The target is the bacterial hydrogenase expression/formation protein HupD.

Target sequence: MRVVILGIGNILMSDEGIGVHAVEALQQRFLLPDNVEVVDGGTTGMELLPDLQGAHDLIVIDAVRVGAAPGSVVRLEGEEVPAFFKTKLSPHQVGLCDVLAALRFSGGAPERVVLIGVQPVSLEMAMELSPDVAAKMDRVLELVTEELAAIGSPARARV

Starting minibinder sequence: SPPPPEILSMIKPLARAFAEMPEKEAVEAFREIMGNYAEDEEELEDWVKEFRKLKKQAREEQAQ

Backbone model:
């Protein structure tokens, strides 16, 4: 049963990079089972199709605007995930909902999709997360590892 | 006219992903995914033409 953890975002724009930073931190802090694959998706695009093809479970980490306080960490699942990305597409960018739609047409869409999102505080041009969002990294990784445990693919903390 | 580079970067992986799908179904799926990115039907039809071309190439490469 293949599990994919996808980090997406733009690391040049402060908190927009949280997804990429989180998957890097996950690999640094945890040992993952052999069936769990981490993907740095960058700013996402249709080139992700081969990376996501045939995944049973997909866990996405990204910056999200859900009307919560800045720095909030949220969890969405199932049909909420593609619906969310549909409303957040910028013009001229491929969103995750289009990638998932392509997988459904080609036969390889995941059975389960979870989004772990962080409401950004800063969108300035910077390589670093804002202090408030950086402070939420432990909570983000806790949610990811809880998802992995729930699907029977638990991570182990590195010593 | 040829698709812009950012659109071509979407067409290429779709063409490879849909390479073995029957062309009618592949074009319908392509239109559903890409339709909102085109300004009008003429532009979308130009993109469909490029998609068909790339899909044939991908199918031939995968058959080798």
């Amino acid at each position: 049963m293949r599990v994919v953890i996808l980090g997406i975002g733009n690391i040049l724009m402060s908190d927009e990079g949280i997804g990429v930073h989180a998957v890097e931190a996950l690999q640094q802090r945890f040992l993952l089972p052999d069936n769990v694959e981490v993907v740095d998706g960058g700013t996402t695009g249709m080139e992700l199709l081969p990376d996501l093809q045939g995944a049973h479970d997909l866990i996405v980490i990204d910056a999200v605007r859900v009307g919560a306080a800045p720095g909030s960490v949220v969890r969405l699942e199932g049909e909420e995930v593609p619906a969310f990305f549909k409303t957040k597409l910028s013009p001229h960018q491929v969103g995750l909902c289009d990638v998932l739609a392509a997988l459904r047409f080609s036969g390889g869409a995941p059975e389960r999709v979870v989004l772990i999102g962080v409401q950004p505080v800063s969108l300035e041009m910077a390589m670093e997360l804002s202090p408030d969002v950086a402070a939420k990294m432990d909570r983000v990784l806790e949610l990811v590892t809880e998802e992995l445990a729930a699907i029977g693919s638990p991570a182990r903390a590195r010593v | 006219s040829p698709p812009p580079p950012e659109i071509l970067s979407m067409i290429k992986p779709l063409a490879r992903a849909f390479a073995e799908m029957p062309e009618k179904e592949a074009v319908e799926a392509f239109r559903e995914i890409m339709g909102n990115y085109a300004e009008d039907e003429e532009e979308l039809e130009d993109w469909v033409k490029e998609f068909r071309k790339l899909k044939k190439q991908a199918r031939e490469e995968q058959a080798q």

Nothing here is measured in a lab: every structure and every outcome is a computed prediction.

## Round 1: A29E

Next to the parent, which for now is the starting design, the A29E variant is predicted to bind the target far worse. A29, on the binder's second helix, rests against the target's F105. With glutamate there, the complex has no reliable modelled arrangement, so the new contacts cannot be read. A long, charged side chain probably fits poorly where a methyl group meets an aromatic ring. The parent keeps A29.

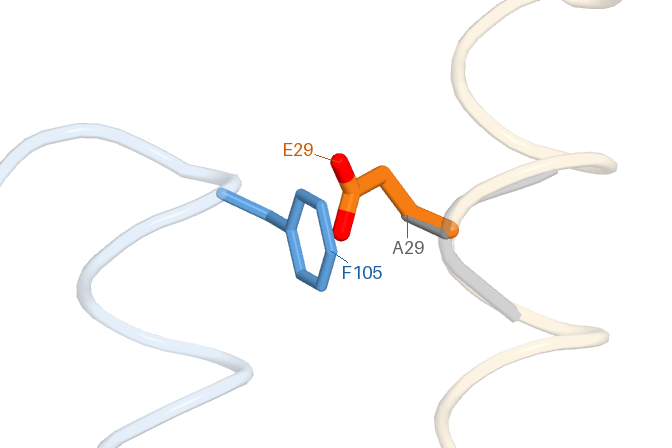
A29E laid onto the parent's pose near target F105, with the old side chain in gray, the new one in orange and target residues in blue. In every panel, a dashed line is a polar contact in that particular model; a bond that most other predictions lack is treated as absent in the text.

## Round 2: L14D

Relative to the parent, L14D seems in the prediction to strongly disfavor complex formation. L14, on the binder's first helix, lies against the target's M46, and the aspartate variant settles into no trustworthy pose. Leucine and methionine make a natural hydrophobic pair, whereas a carboxylate in that spot would likely give up water without finding a partner. L14 stays.

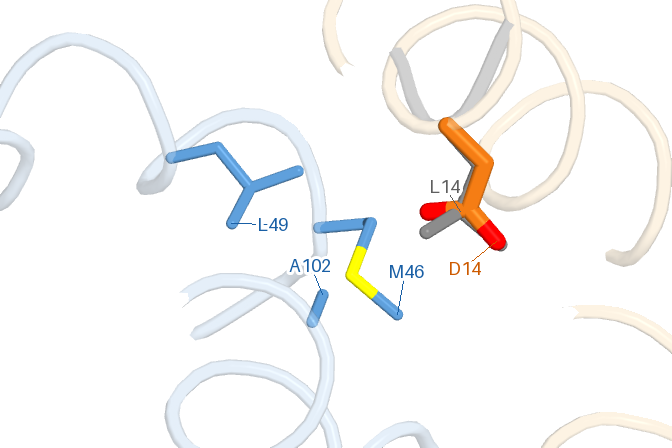
L14D laid onto the parent's pose, with target M46, L49 and A102.

## Round 3: A17H

A17H makes predicted binding stronger. Alanine at this first-helix position only grazes the target's L49 and S106. Histidine reaches farther, packing against L49, A102 and S106 and forming hydrogen bonds with Q53 and S106. Its ring offers both a flat face and polar nitrogens, which appears to suit this mixed patch of the target.

The gain comes even though binder M10 loses touch with target M46, and binder M21 with target F105. The A17H variant becomes the parent.

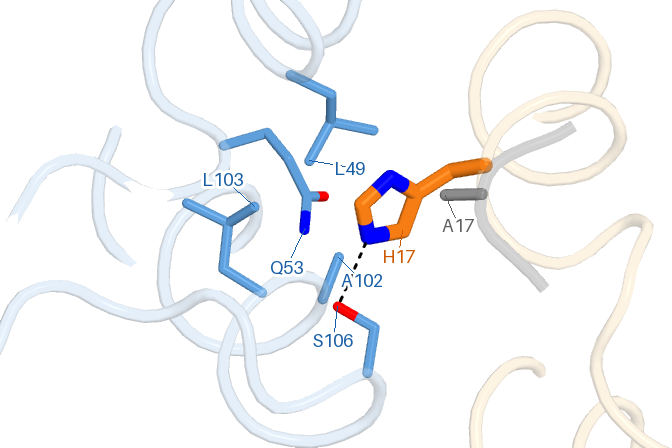
A17H with target L49, Q53, A102, L103 and S106.

## Round 4: F18W

The computed effect of F18W on binding is strongly negative. F18, on the first helix, packs against the target's A102 and F105, and tryptophan touches the same residues. Next door, binder H17 gains packing with target Q53 and loses it with S106. The larger ring may be nudging its neighbor, but so modest a shift does not clearly account for so large a drop. The parent keeps F18.

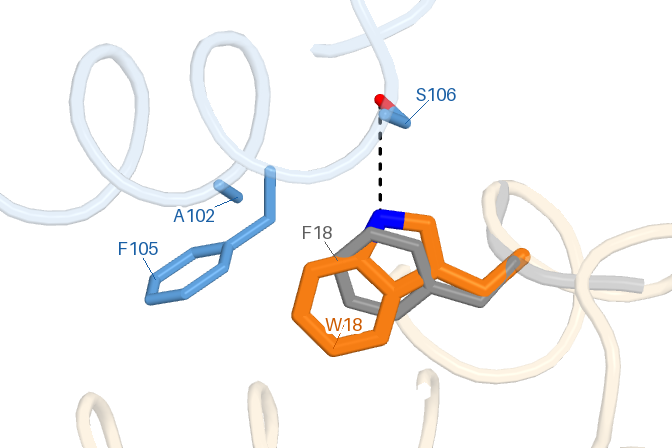
F18W with target A102, F105 and S106.

## Round 5: P13V

Going by the prediction, P13V is a large loss for binding. P13 sits in the first helix against the target's M46 and E47. Valine keeps M46 but trades E47 for L49, and the salt bridge between binder R16 and target E47 disappears. Proline constrains the backbone as no other residue does, so it may shape this stretch of helix to face E47. P13 is retained.

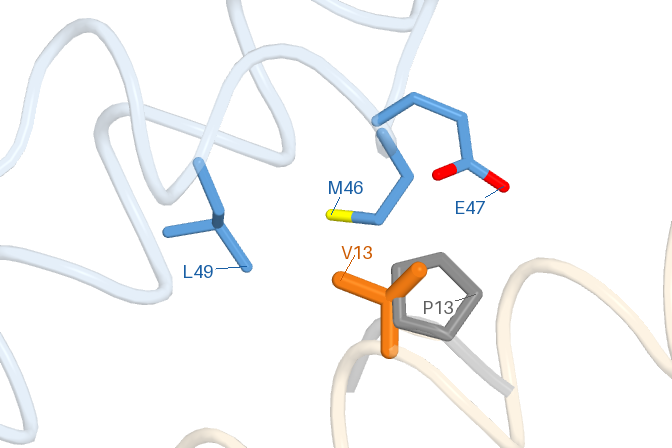
P13V with target M46, E47 and L49.

## Round 6: L14F and A29I

The variant carrying L14F and A29I is expected to bind far worse than the parent. Both larger side chains extend their reach: F14 adds the target's A102 to M46, and I29 adds S106 to F105. Binder M10 also regains target M46.

Other contacts suffer, however. Binder H17 loses its hydrogen bond and packing with target S106 while picking up packing with Q53, and binder F18 comes away from target F105. The added bulk plausibly displaces well-placed neighbors, though the blame cannot be divided between the mutations. Neither is kept.

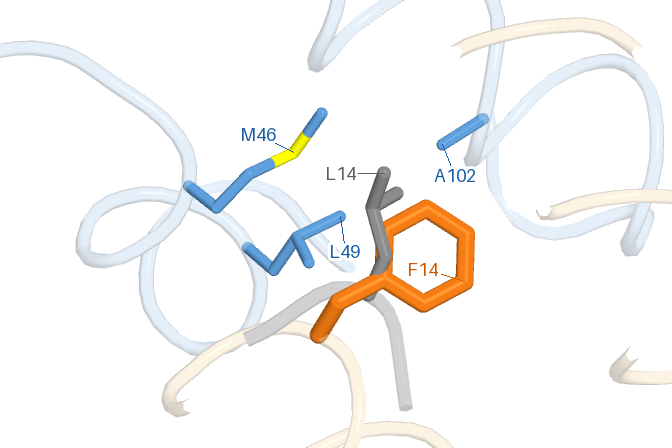
L14F with target M46, L49 and A102.

## Round 7: L14I and Y37V

Together, L14I and Y37V appear to weigh heavily against complex formation, and the prediction yields no dependable pose. In the parent, L14 contacts the target's M46, while Y37, on the second helix, packs against P91 and D98 and hydrogen-bonds to D98. Valine has neither tyrosine's length nor its hydroxyl. Both replacements also branch close to the backbone, which helices tend to tolerate less well. Either could be responsible, and both are dropped.

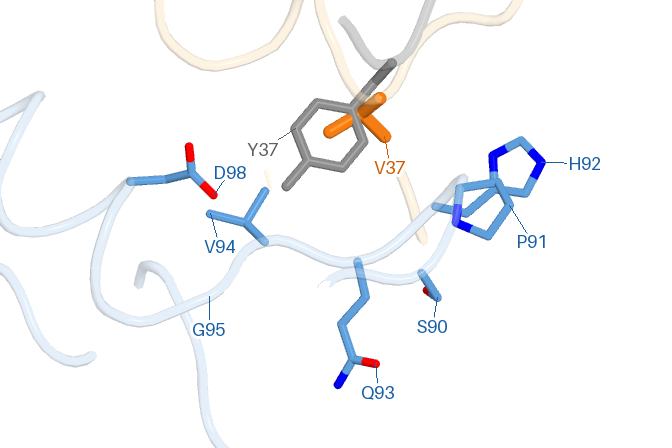
Y37V with the target stretch from S90 to G95, and D98.

## Round 8: P22E, E25K and F30V

The combination of P22E, E25K and F30V strengthens predicted binding. None of the original residues has a steady contact with the target. Position 22 lies in the loop between the binder's first two helices, and positions 25 and 30 are on the second helix. Afterward, K25 just brushes the target's F105, while E22 and V30 remain out of contact.

These contacts explain little. A change in the binder's own packing or charge balance is possible, but no single mutation can take the credit. All three pass into the new parent.

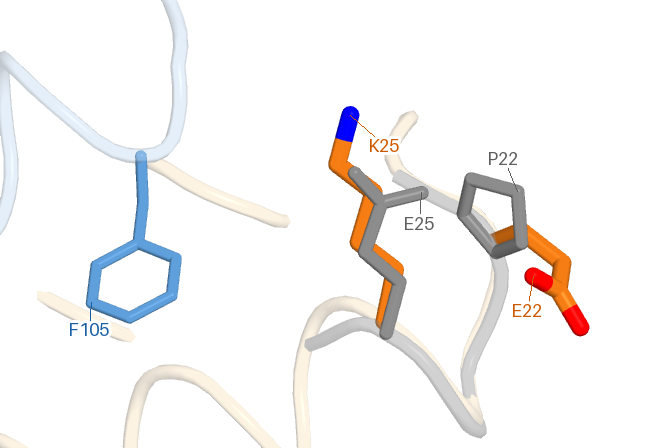
E25K and P22E with target F105.

## Round 9: E32Y and E43T

The modelled effect of E32Y with E43T on binding is positive. E32, on the second helix, already lies against the target's F105. Tyrosine keeps that contact, and binder E28 now packs on F105 as well. Position 43, on the third helix, makes no lasting target contact as either residue.

An aromatic ring is a plausible improvement on a carboxylate beside phenylalanine, but the mutations arrive together, so E43T may also contribute. Both are carried forward.

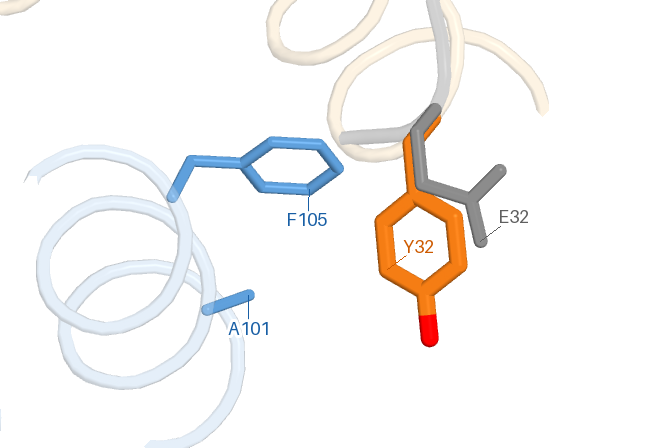
E32Y with target A101 and F105.

## Round 10: F18L and K25R

As computed, F18L with K25R is a loss for binding. Leucine gives up F18's packing against the target's A102 and F105 and only skims S106, and binder L14 loses target M46. In the current parent, K25 hydrogen-bonds to the backbone of target F105. Arginine preserves that bond and adds packing on the same residue, while binder Y32 gains target A101.

The lost hydrophobic contacts make F18L the likelier culprit, although it is not tested alone. Considered alongside F18W, this suggests that phenylalanine has about the right size and shape. The parent is unchanged.

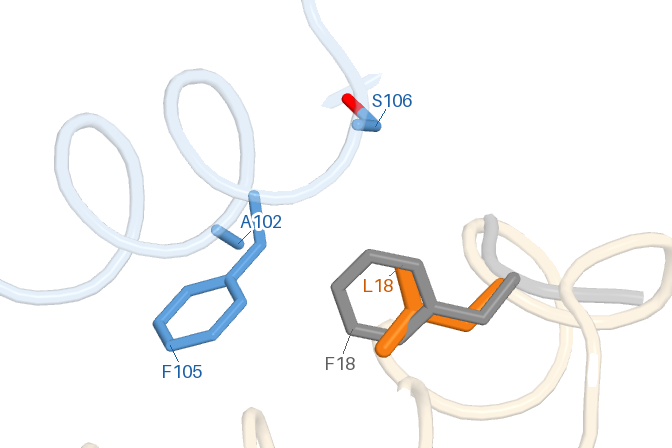
F18L with target A102, F105 and S106.

## Round 11: M10A

The M10A variant and the parent are predicted to bind about equally well. M10, on the first helix, packs against the target's V94 and D98. Alanine holds on to V94 alone, and binder Y37 picks up target Q93. The long methionine side chain therefore seems dispensable, even though it sits at the interface. With no gain from the change, M10 remains.

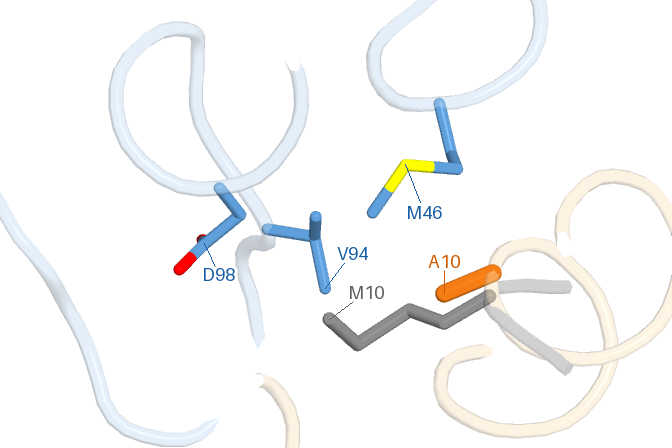
M10A with target M46, V94 and D98.

## Round 12: R16K, H17F and L44E

Relative to the parent, R16K, H17F and L44E together seem to disfavor the modelled complex. On the first helix, lysine fails to maintain R16's salt bridge with the target's E47. F17 packs against target L49, Q53, L103 and S106 but cannot form histidine's hydrogen bonds to Q53 and S106. Position 44, on the third helix, stays clear of the target.

Elsewhere, binder M10 and I33 gain target M46, and target A101 passes from binder I33 to Y32. Extra packing apparently does not replace the missing polar links, though the share of each mutation is unknown. None is adopted.

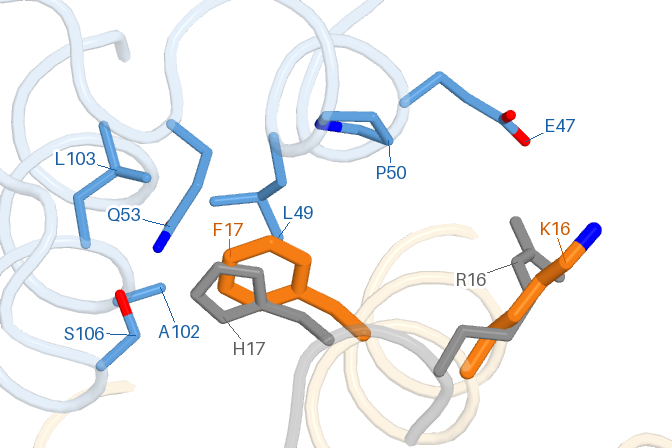
H17F and R16K with target E47, L49, P50, Q53, A102, L103 and S106.

## Round 13: L14Q

L14Q weakens predicted binding. Glutamine still lies against the target's M46, and binder F18 even adds a contact with target S106. The difference is probably chemical, since a polar amide is a poorer partner for methionine than leucine is. The milder penalty than for L14D would fit a neutral group being easier to bury than a charge, although the parents differ. L14 stays.

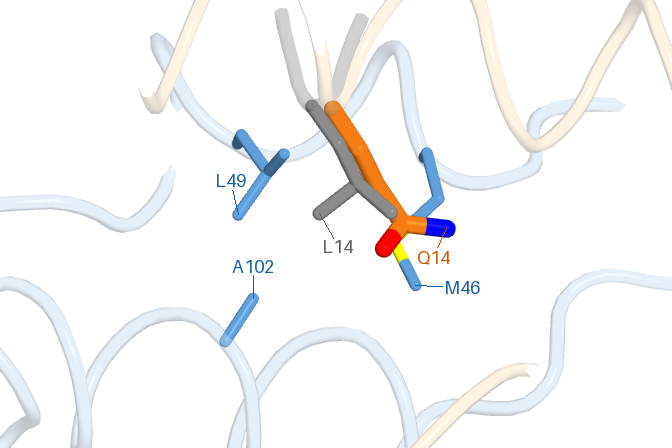
L14Q with target M46, L49 and A102.

## Round 14: P13T, M21L and Y32K

The combined effect of P13T, M21L and Y32K on computed binding is negative. T13 keeps the target's M46 but loses E47, as valine did. In the loop, M21 packs against target S106, whereas leucine makes only a glancing contact with F105. K32 still lies against F105, but without an aromatic ring.

New packing of binder F18 on target S106, and of binder K25 on target F105, does not make up the difference. Any of the three mutations could contribute, and all are discarded.

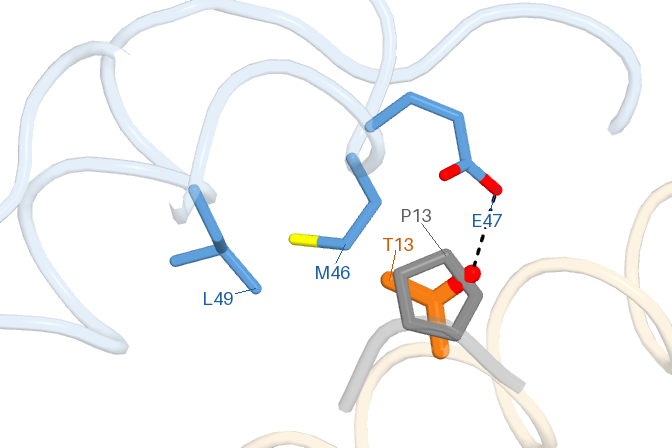
P13T with target M46, E47 and L49.

## Round 15: I33L

By the model's account, I33L is a major loss for binding. I33, on the second helix, packs against the target's D98, A101 and A102. Leucine keeps the alanines but lets go of D98. Binder Y37 also loses its packing on D98, and binder E28 its packing on target F105.

Isoleucine and leucine have the same atoms and differ only in where they branch. Shape, then, appears to matter here, perhaps because I33 sets how its helix lies against the target. It is retained.

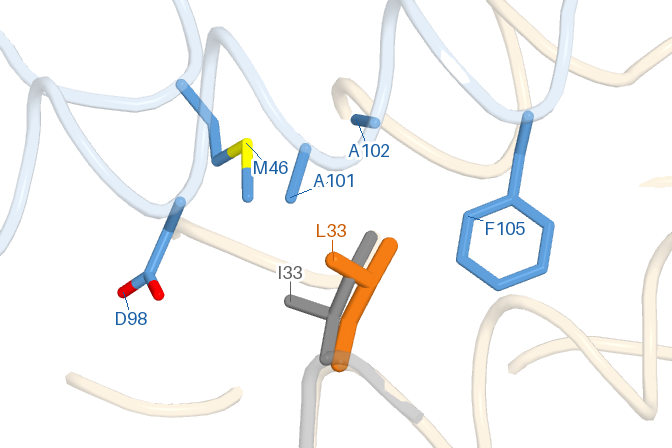
I33L with target M46, D98, A101, A102 and F105.

## Round 16: Y37M

Next to the parent, the Y37M variant is predicted to bind worse. Tyrosine both packs against the target's D98 and hydrogen-bonds to it. Methionine contacts target P91 instead, and binder I33 loses D98 too. Like valine earlier, methionine has no hydroxyl to offer the carboxylate, which likely explains part of the loss. Y37 stays.

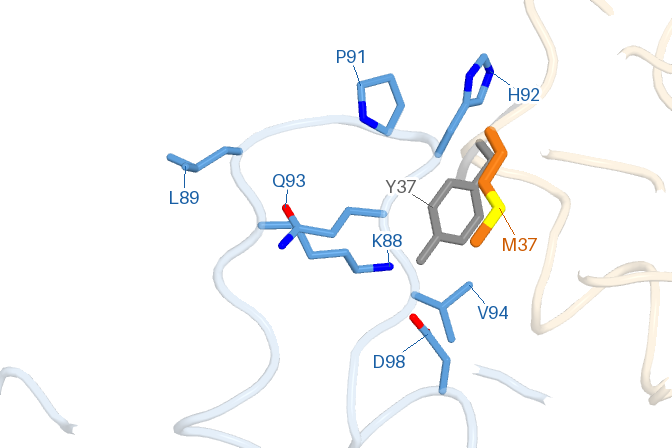
Y37M with target K88, L89, P91, H92, Q93, V94 and D98.

## What the target wants

The best design is the parent established in round 9, carrying A17H, P22E, E25K, F30V, E32Y and E43T. It is predicted to bind far better than the starting design, with a confidently modelled interface.

Final sequence: SPPPPEILSMIKPLARHFAEMEEKKAVEAVRYIMGNYAEDEETLEDWVKEFRKLKKQAREEQAQ

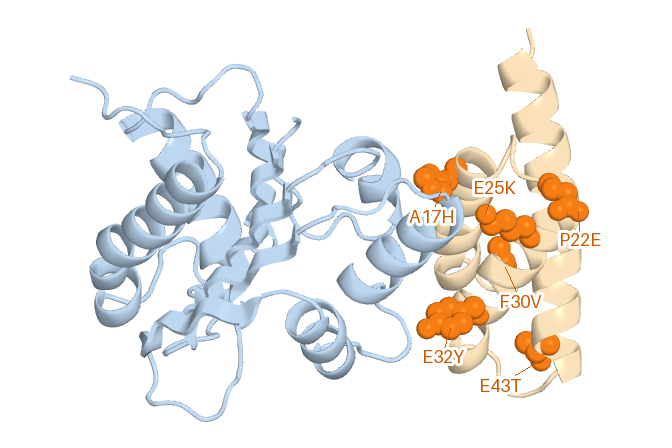
The whole final complex, with the target in pale blue, the binder in pale orange and the side chains that differ from the start as orange spheres.

The predictions favor closely fitted nonpolar side chains on the binder's first two helices. P13 and L14 cover the target's M46, F18 meets A102 and F105, and I33 spans D98, A101 and A102. Around target F105, they favor a small residue at binder position 29. Y32 and K25 also meet F105, though their support comes only from combined mutations.

The favored polar groups have specific partners. Binder H17, the only mutation to bring a predicted gain on its own, bonds to target Q53 and S106. Binder Y37 bonds to target D98, and binder R16 pairs with target E47. Binder E6 bonds to target H92 but is untested, while position 10 tolerates alanine.

The predictions argue against polar residues at binder position 14, charge at 29, replacing P13, resizing F18, reshaping I33 and trading hydrogen bonds for nonpolar contact. Against this target, they favor a precise fit over added bulk.